Substitutions in a minibinder against a LytR/AlgR family response regulator

The target was a LytR/AlgR family transcription factor from Bacteroidota, possibly a single domain of it: RPSPELPETPYLLVNVNKKRVKIFLADILYIESKKEYINIVTSQQAYLTKYPLGEIDQQLDKARFIRIHRSFIVAKEKIRAFNSAEVEIGGEQIPIGRSYKELVLSMLGEPLG

The starting design was a 75-residue minibinder: SVEEEIREIEEEIEETLSEIFKNFPDIVLKIPGGSARAARRYFEWRLRRAEGEPEELRELFRRIIELYDRLEALQ

Modelled complex:
Amino acid sequence: RPSPELPETPYLLVNVNKKRVKIFLADILYIESKKEYINIVTSQQAYLTKYPLGEIDQQLDKARFIRIHRSFIVAKEKIRAFNSAEVEIGGEQIPIGRSYKELVLSMLGEPLG
Amino acid sequence: SVEEEIREIEEEIEETLSEIFKNFPDIVLKIPGGSARAARRYFEWRLRRAEGEPEELRELFRRIIELYDRLEALQ
Repeated sequence: RPSPELPETPYLLVNVNKKRVKIFLADILYIESKKEYINIVTSQQAYLTKYPLGEIDQQLDKARFIRIHRSFIVAKEKIRAFNSAEVEIGGEQIPIGRSYKELVLSMLGEPLG
Repeated sequence: SVEEEIREIEEEIEETLSEIFKNFPDIVLKIPGGSARAARRYFEWRLRRAEGEPEELRELFRRIIELYDRLEALQ
């Protein structure tokens, strides 16, 4: 039974530059803490909004988003490569925090070789 | 009509969201897709986390929960 009036894609509503912006979760590559702001990086652009990383971490689905560093949350499905020290997303190398390594590797699996 | 009622409720939801962002500009909301029930459950979860927040925000969460409940009943 189709329901075309209700989107099935979850999104964030955030203030960016005094405008309410819709950011689809499926487009997010990673989220980076920058002092009192977070930088939400998507495949199309990045959005800077004043919000704590820990608070958005609590709202995101842990099966799809992984906190890999005190300053970084990444979308698991967007990881192109990883090792014990970092993940590659969108041409960027994002570090895995020392205290995050056990959890992250258990969720991503052992790197090859 | 039911379609008109749905449209009116959706407008009230948008007005409520606008009021939330106007008065609490540092808020971030995750809107689950797919159903009014999912949205209602999300805002119920947010209301439970809002114990130390201003009463104005908690009342806006209660209002949007009620609106999604009405929308769910029409679908």

Every structure and outcome described here was predicted by computation, and no binding measurements were involved.

The site centred on a target strand running through Tyr11, Leu12, Leu13 and Val14. Binder residues 29 and 31 paired with it through backbone hydrogen bonds, forming a small shared sheet. On one side, the binder's first helix lay against target Leu13 and Arg20. On the other, its second helix met a target helix carrying Glu55, Gln58 and Gln59. A script chose the substitutions, all in the binder, and each step was built on and compared with the best design so far, called the baseline.

The first step, Ile31Gln, was predicted to be detrimental to binding relative to the starting design. Ile31, on the binder's strand, had paired its backbone with target Tyr11 and packed against target Tyr11 and Leu13. Glutamine kept no steady contact, and the binder's Lys30 and Arg49 lost interactions too. A polar amide was probably a poor replacement for a branched hydrocarbon on this nonpolar patch.

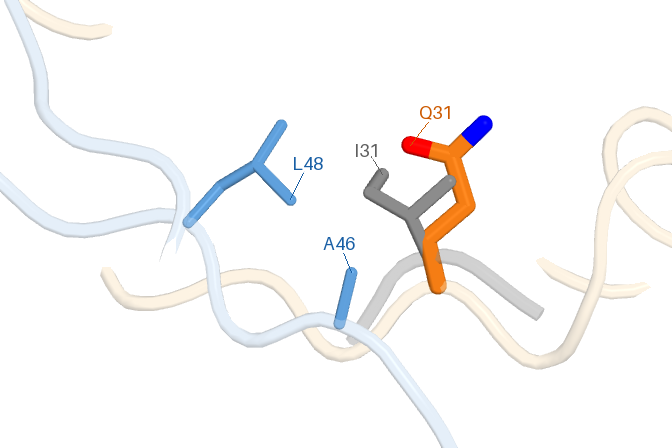
Ile31Gln near target Ala46 and Leu48, with the old binder laid onto the new pose and, as in all close-ups, the old side chain gray, the new one orange and target residues blue. Here and below, any dashes link polar atoms that lie close in one sampled model; the discussion ignores those that don't recur across predictions.

Phe21Glu, in the first helix, seemed to hurt predicted binding severely. The phenylalanine ring had rested on target Leu13, Val14 and Arg20, whereas the glutamate variant could not be placed on the target with confidence. A nearby arginine can make an acid look attractive, but the result suggested that this spot needed a broad hydrophobic surface.

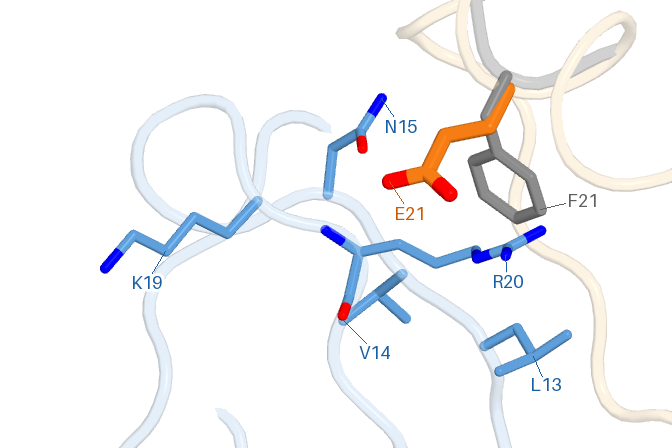
Phe21Glu laid onto the earlier design's pose, with target Leu13, Val14, Asn15, Lys19 and Arg20.

Tyr42His, in the second helix, left predicted affinity about where it was. Tyrosine had hydrogen-bonded to target Gln59, which the shorter histidine only grazed, while binder Lys30 gained packing against that glutamine. The hydrogen bond was apparently dispensable or compensated for, and the baseline kept its tyrosine.

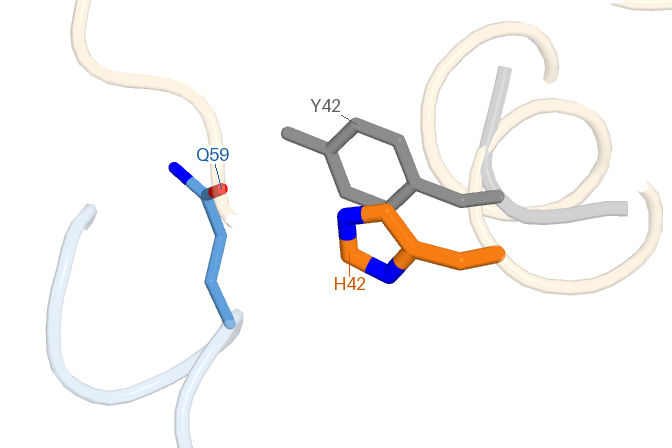
Tyr42His beside target Gln59.

Lys30Leu was predicted to be beneficial for binding, and it became the new baseline. Lysine at this strand position had packed against target Leu12 and Leu25 and formed hydrogen bonds with target Gln59. Leucine kept the packing and extended it to target Gln59 and Leu60. The lysine had in effect been using its aliphatic stem in a leucine-lined hollow. A fully nonpolar side chain probably filled that space better, without the cost of drawing a charge away from water.

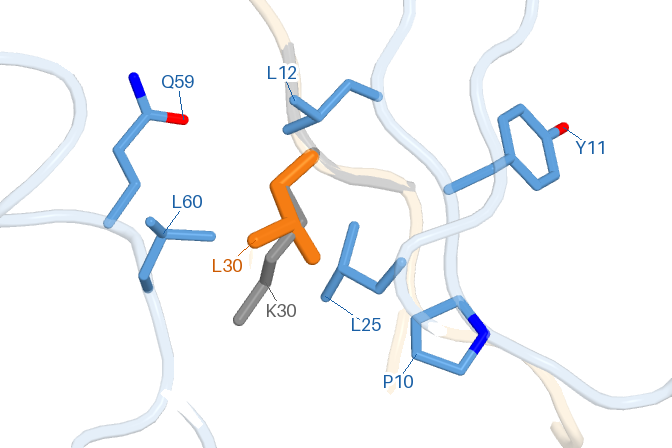
Lys30Leu among target Pro10, Tyr11, Leu12, Leu25, Gln59 and Leu60.

Ala39Arg + Arg49Lys, both in the second helix, seemed not to matter for modelled binding. Ala39 had made no steady contact with the target, and arginine there merely brushed target Tyr11. Lys49 preserved the hydrogen bond that Arg49 had made to target Gln58. The interface had changed little, and the pair was not carried forward.

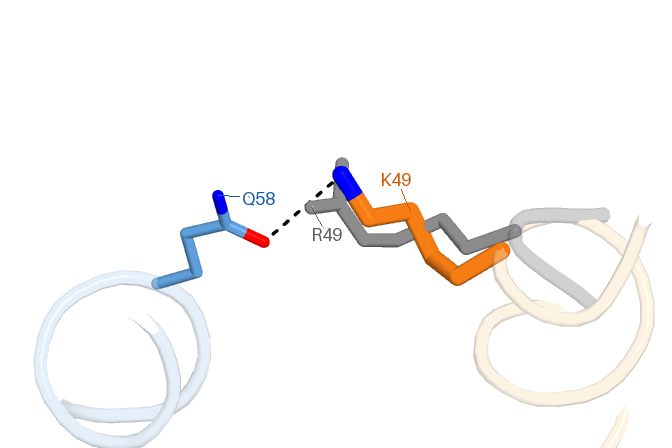
The Arg49Lys substitution of this pair, with target Gln58.

Arg49Lys on its own also left computed affinity essentially unchanged. Lysine again took over the hydrogen bond to target Gln58, as a long, positively charged donor readily can. Read with the previous step, this implied that Ala39Arg had contributed little in that setting. Arg49 stayed.

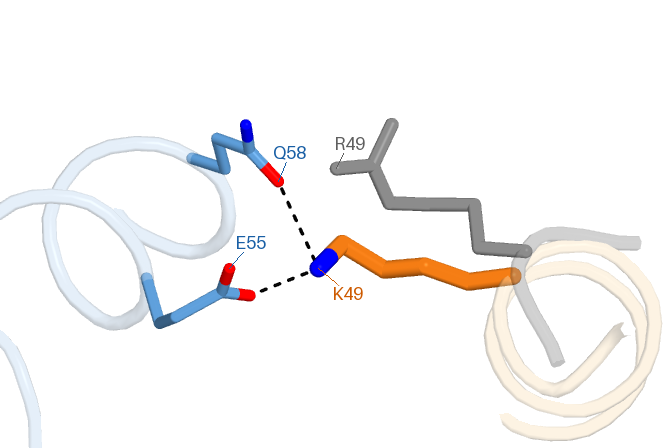
Arg49Lys with target Glu55 and Gln58.

Ile31Tyr + Arg49Ser was predicted to be strongly detrimental to binding. Tyr31 kept the backbone pairing and packing with target Tyr11 but lost the isoleucine's contact with target Leu13. Ser49, much shorter than arginine, no longer reached target Gln58. Binder Leu30 also came away from target Gln59 and Leu60. The ring may have shifted the strand, or the serine may have loosened the helix contact, but this step could not apportion the loss.

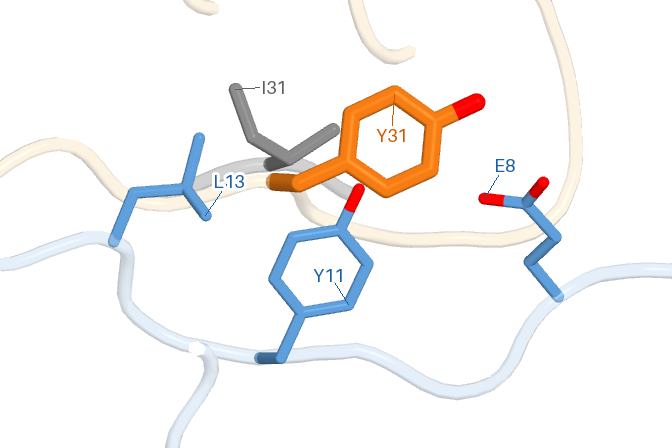
Ile31Tyr with target Glu8, Tyr11 and Leu13.

Asp26Asn + Arg49Lys seemed to make no real difference to predicted binding. Residue 26, in the loop leading into the binder's strand, lay only lightly against target Lys50 and Tyr51 whether it was an acid or an amide. Lys49 kept the hydrogen bond to target Gln58 and here added a salt bridge to target Glu55. That extra charge pair brought no evident net benefit, and the baseline stood.

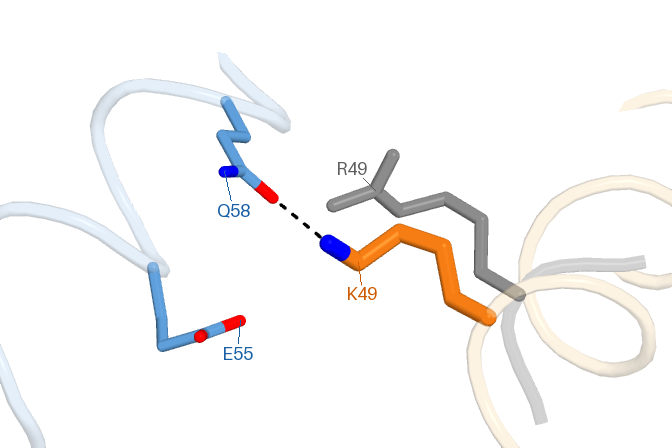
The Arg49Lys substitution of this pair, with target Glu55 and Gln58.

Ile31Trp weakened predicted affinity. Tryptophan retained the isoleucine's backbone pairing with target Tyr11 and its packing on target Tyr11 and Leu13, and binder Asp26 gained contact with target Lys50. Next door, however, binder Leu30 lost target Gln59 and Leu60, just as in the variant containing Tyr31. A bulky ring at position 31 probably disturbed the seating of its neighbour, which showed why contacts beyond the substituted residue deserved a look.

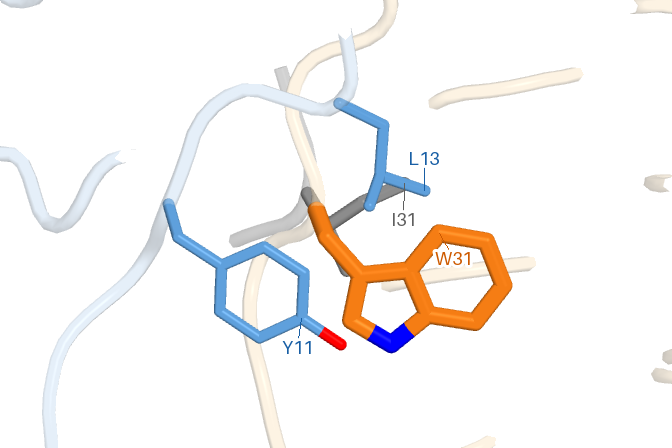
Ile31Trp with target Tyr11 and Leu13.

Leu29Phe + Pro32Leu was expected to be highly detrimental to binding compared with the baseline. Phe29 maintained the strand's backbone pairing with target Leu13, and loop residue 32 remained in marginal contact with target Pro10. Binder Leu30 lost target Leu60, while binder Asp26 gained packing on target Lys50. These modest shifts did not explain so large a drop. Crowding by the ring or the loss of proline's rigidity might have contributed, but neither substitution was tried alone.

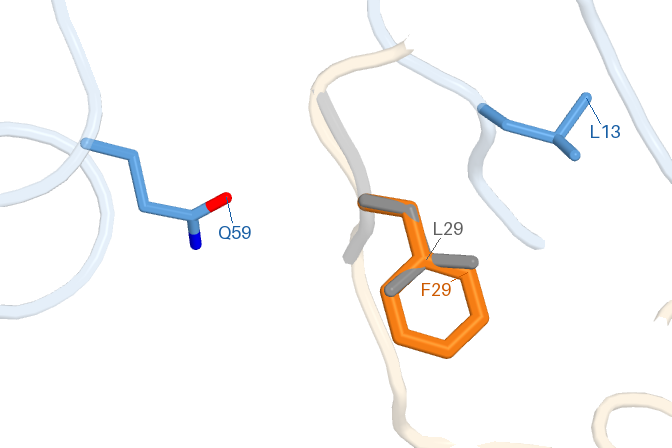
Leu29Phe with target Leu13 and Gln59.

Ile27Val, in the loop before the strand, seemed to have little bearing on modelled binding. Isoleucine had only skimmed target Leu13, Val14 and Tyr51, and valine skimmed those and target Asn15. Trimming a carbon from a side chain so weakly engaged apparently cost nothing, and the baseline was retained.

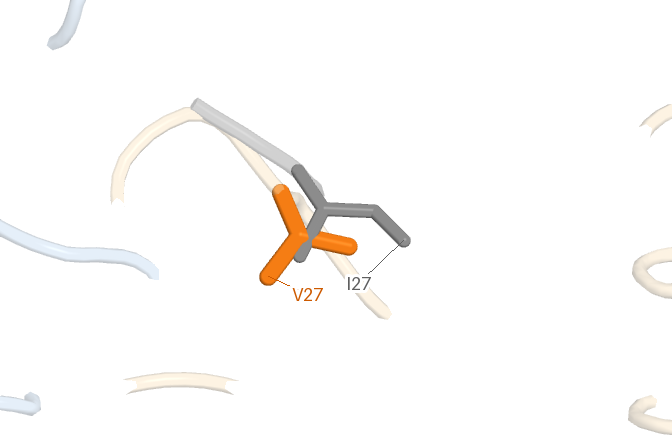
Ile27Val, with no target residue close enough to be drawn.

Val28Met + Leu30Ser sharply weakened computed affinity. Met28 added target Leu12 and Ile56 to the valine's packing on target Val14 and Tyr51, but lost its backbone hydrogen bond to target Gln59. Ser30 packed on that glutamine and bonded to it through the backbone, yet gave up target Leu12, Leu25 and Leu60. Binder Ile31 lost contact with target Leu13 as binder Leu17 gained it. Emptying the hollow that leucine had filled was a plausible cause, although the methionine could have shared the blame.

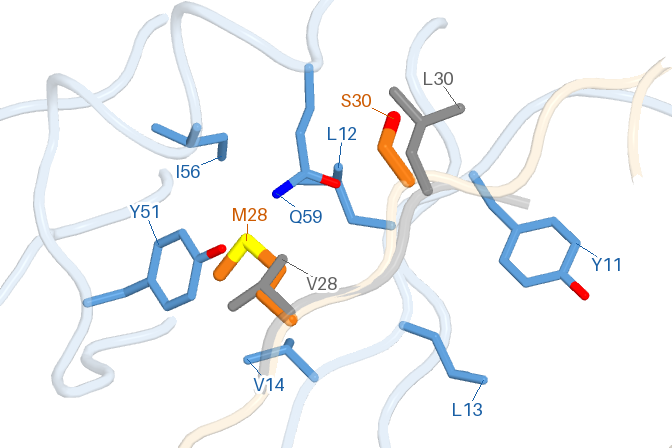
Val28Met + Leu30Ser among target Tyr11, Leu12, Leu13, Val14, Tyr51, Ile56 and Gln59.

Glu14Lys + Ile27Leu was predicted to be very harmful to binding. Glu14, in the first helix, had formed a salt bridge with target Arg20, whereas lysine made no steady contact and brought a like charge into the area. Leu27 stayed peripheral, brushing target Asn15 in place of Tyr51. Binder Phe21 also lost target Val14, and binder Ile31 lost target Leu13. The charge reversal was the more obvious suspect, but it was not tested separately.

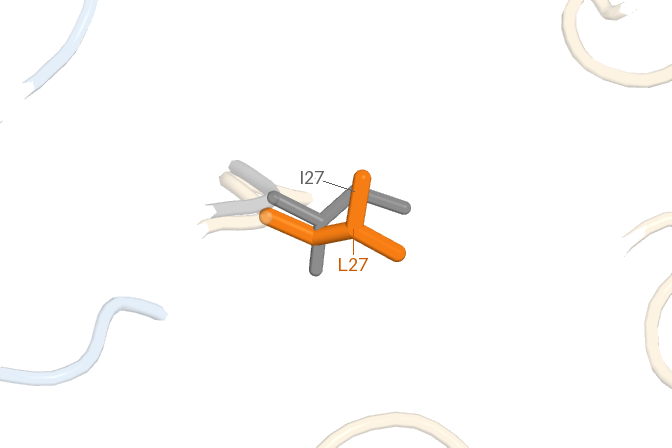
Ile27Leu, with no target residue close enough to be drawn.

Ser18Asp, a turn further along the first helix, seemed to be of no consequence for predicted binding. The serine's hydrogen bond to target Arg20 became a salt bridge, and binder Leu17 packed more closely on target Leu13. Since binder Glu14 already paired with that arginine, another acid may have had little to add. Ser18 remained.

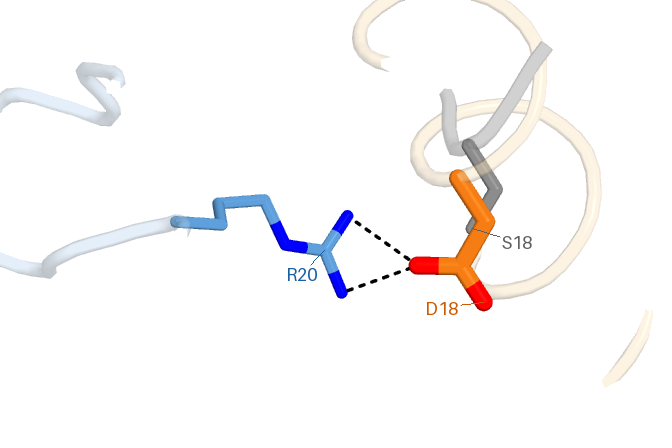
Ser18Asp with target Arg20.

Pro25Ala, in the loop after the first helix, left modelled affinity much as it was. The hydrogen bond to target Asn15 came from the backbone, so alanine could make it as well. Binder Phe21 gained packing on that asparagine, and binder Asp26 gained packing and a salt bridge with target Lys50. These additions did not amount to an advantage, and the proline was kept.

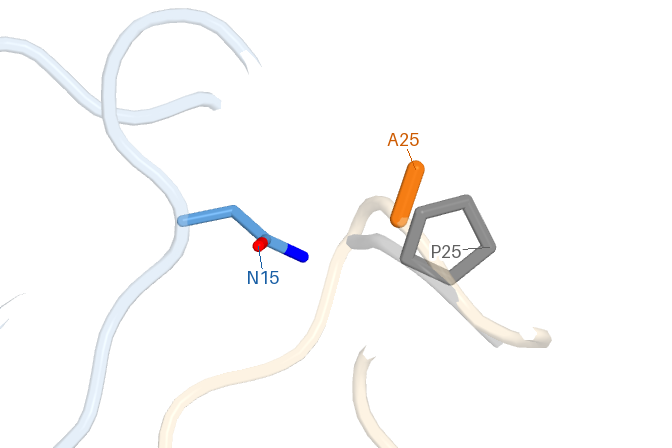
Pro25Ala with target Asn15.

Leu17Ala was predicted to be strongly detrimental to binding. In the baseline, this first-helix leucine had made only light contact with target Leu13 and Arg20. Alanine kept just the touch on Arg20, while binder Phe21 gained packing on target Asn15. The lost contact looked too small for the effect. Leucine may also have supported the binder's own fold or helped shield target Leu13 from water.

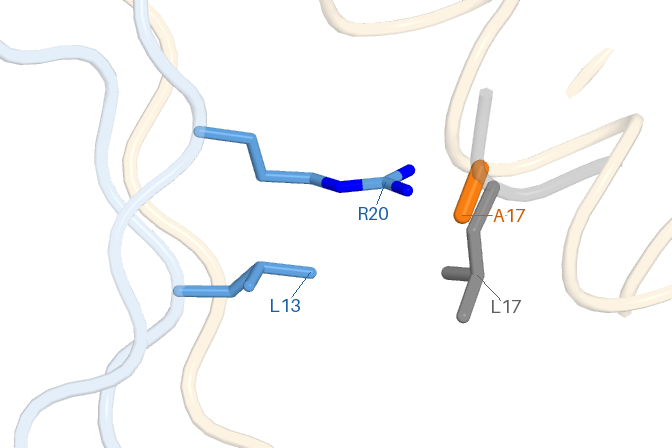
Leu17Ala with target Leu13 and Arg20.

Ile27Thr + Ala39Arg seemed to help predicted binding and became the new baseline. Thr27 brushed target Leu13, Val14 and Tyr51, as isoleucine had, along with target Asn15. Arg39 reached lightly toward target Leu6 and Tyr11, where alanine had made no steady contact, and binder Asp26 gained packing on target Lys50. The contacts offered no clear explanation. Arg39 had earlier appeared in a neutral pair, but Thr27 was never tried alone, so the gain belonged to the combination.

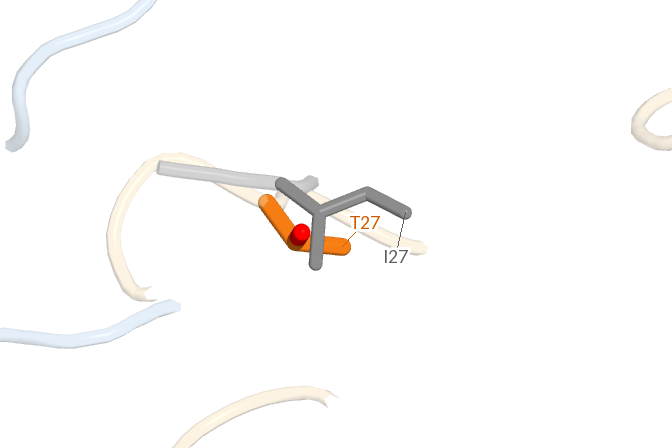
Ile27Thr, with no target residue close enough to be drawn.

Pro25Leu + Arg49Leu lowered predicted affinity and was set aside. Binder Leu25 preserved the backbone hydrogen bond to target Asn15. In this baseline Arg49 had formed a salt bridge with target Glu55 and both bonded to and packed on target Gln58, and leucine lost all of this. Binder Arg46 picked up a hydrogen bond to target Gln59. A nonpolar residue probably suited the polar face of the target helix poorly, though a cost from replacing the proline could not be excluded.

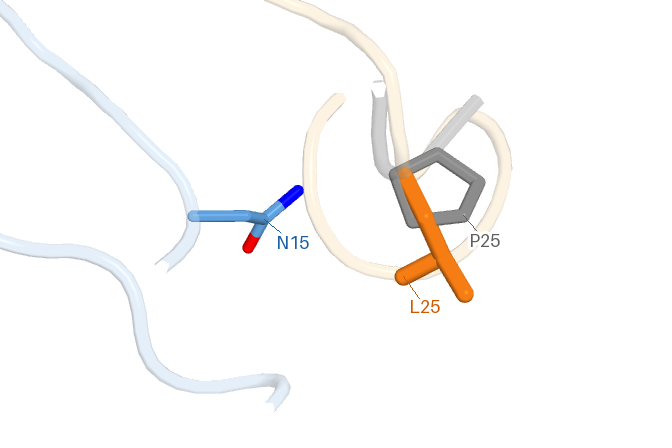
Pro25Leu with target Asn15.

The best design overall carried Ile27Thr + Lys30Leu + Ala39Arg. It was predicted to bind far better than the starting design, with a confidently modelled interface.

Its sequence was: SVEEEIREIEEEIEETLSEIFKNFPDTVLLIPGGSARARRRYFEWRLRRAEGEPEELRELFRRIIELYDRLEALQ

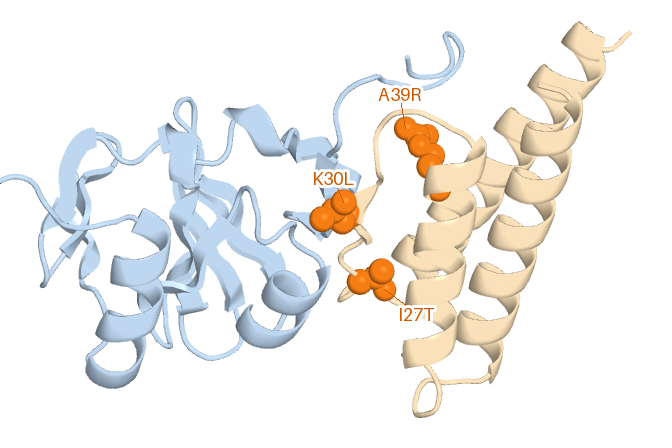
The final complex, with the target pale blue, the binder pale orange and the side chains that differ from the start shown as orange spheres.

Taken together, the predictions favoured a binder that paired its strand with target Tyr11 and Leu13 and surrounded that pairing with well-fitted hydrophobic side chains. Position 30 did best with leucine, set among target Leu12, Leu25 and Leu60. Position 31 preferred isoleucine to a polar amide or a bulky ring. Phe21 and Leu17 were worth keeping over target Leu13, and Val28 rested on target Val14 and Tyr51.

Around this core, the predictions favoured an acid at position 14 facing target Arg20, and arginine or lysine at position 49 facing target Glu55 and Gln58, although the evidence against other residues there came from paired substitutions. Trp45 packed on target Gln58 and Gln59 but was never varied. Thr27 and Arg39 were favoured together, while positions 18, 25, 26 and 42 tolerated modest changes, and extra salt bridges brought no clear gain. The changes to avoid were putting an acid at 21, cutting 17 back to alanine, and any that pulled Leu30 away from its hollow or disturbed the paired strand.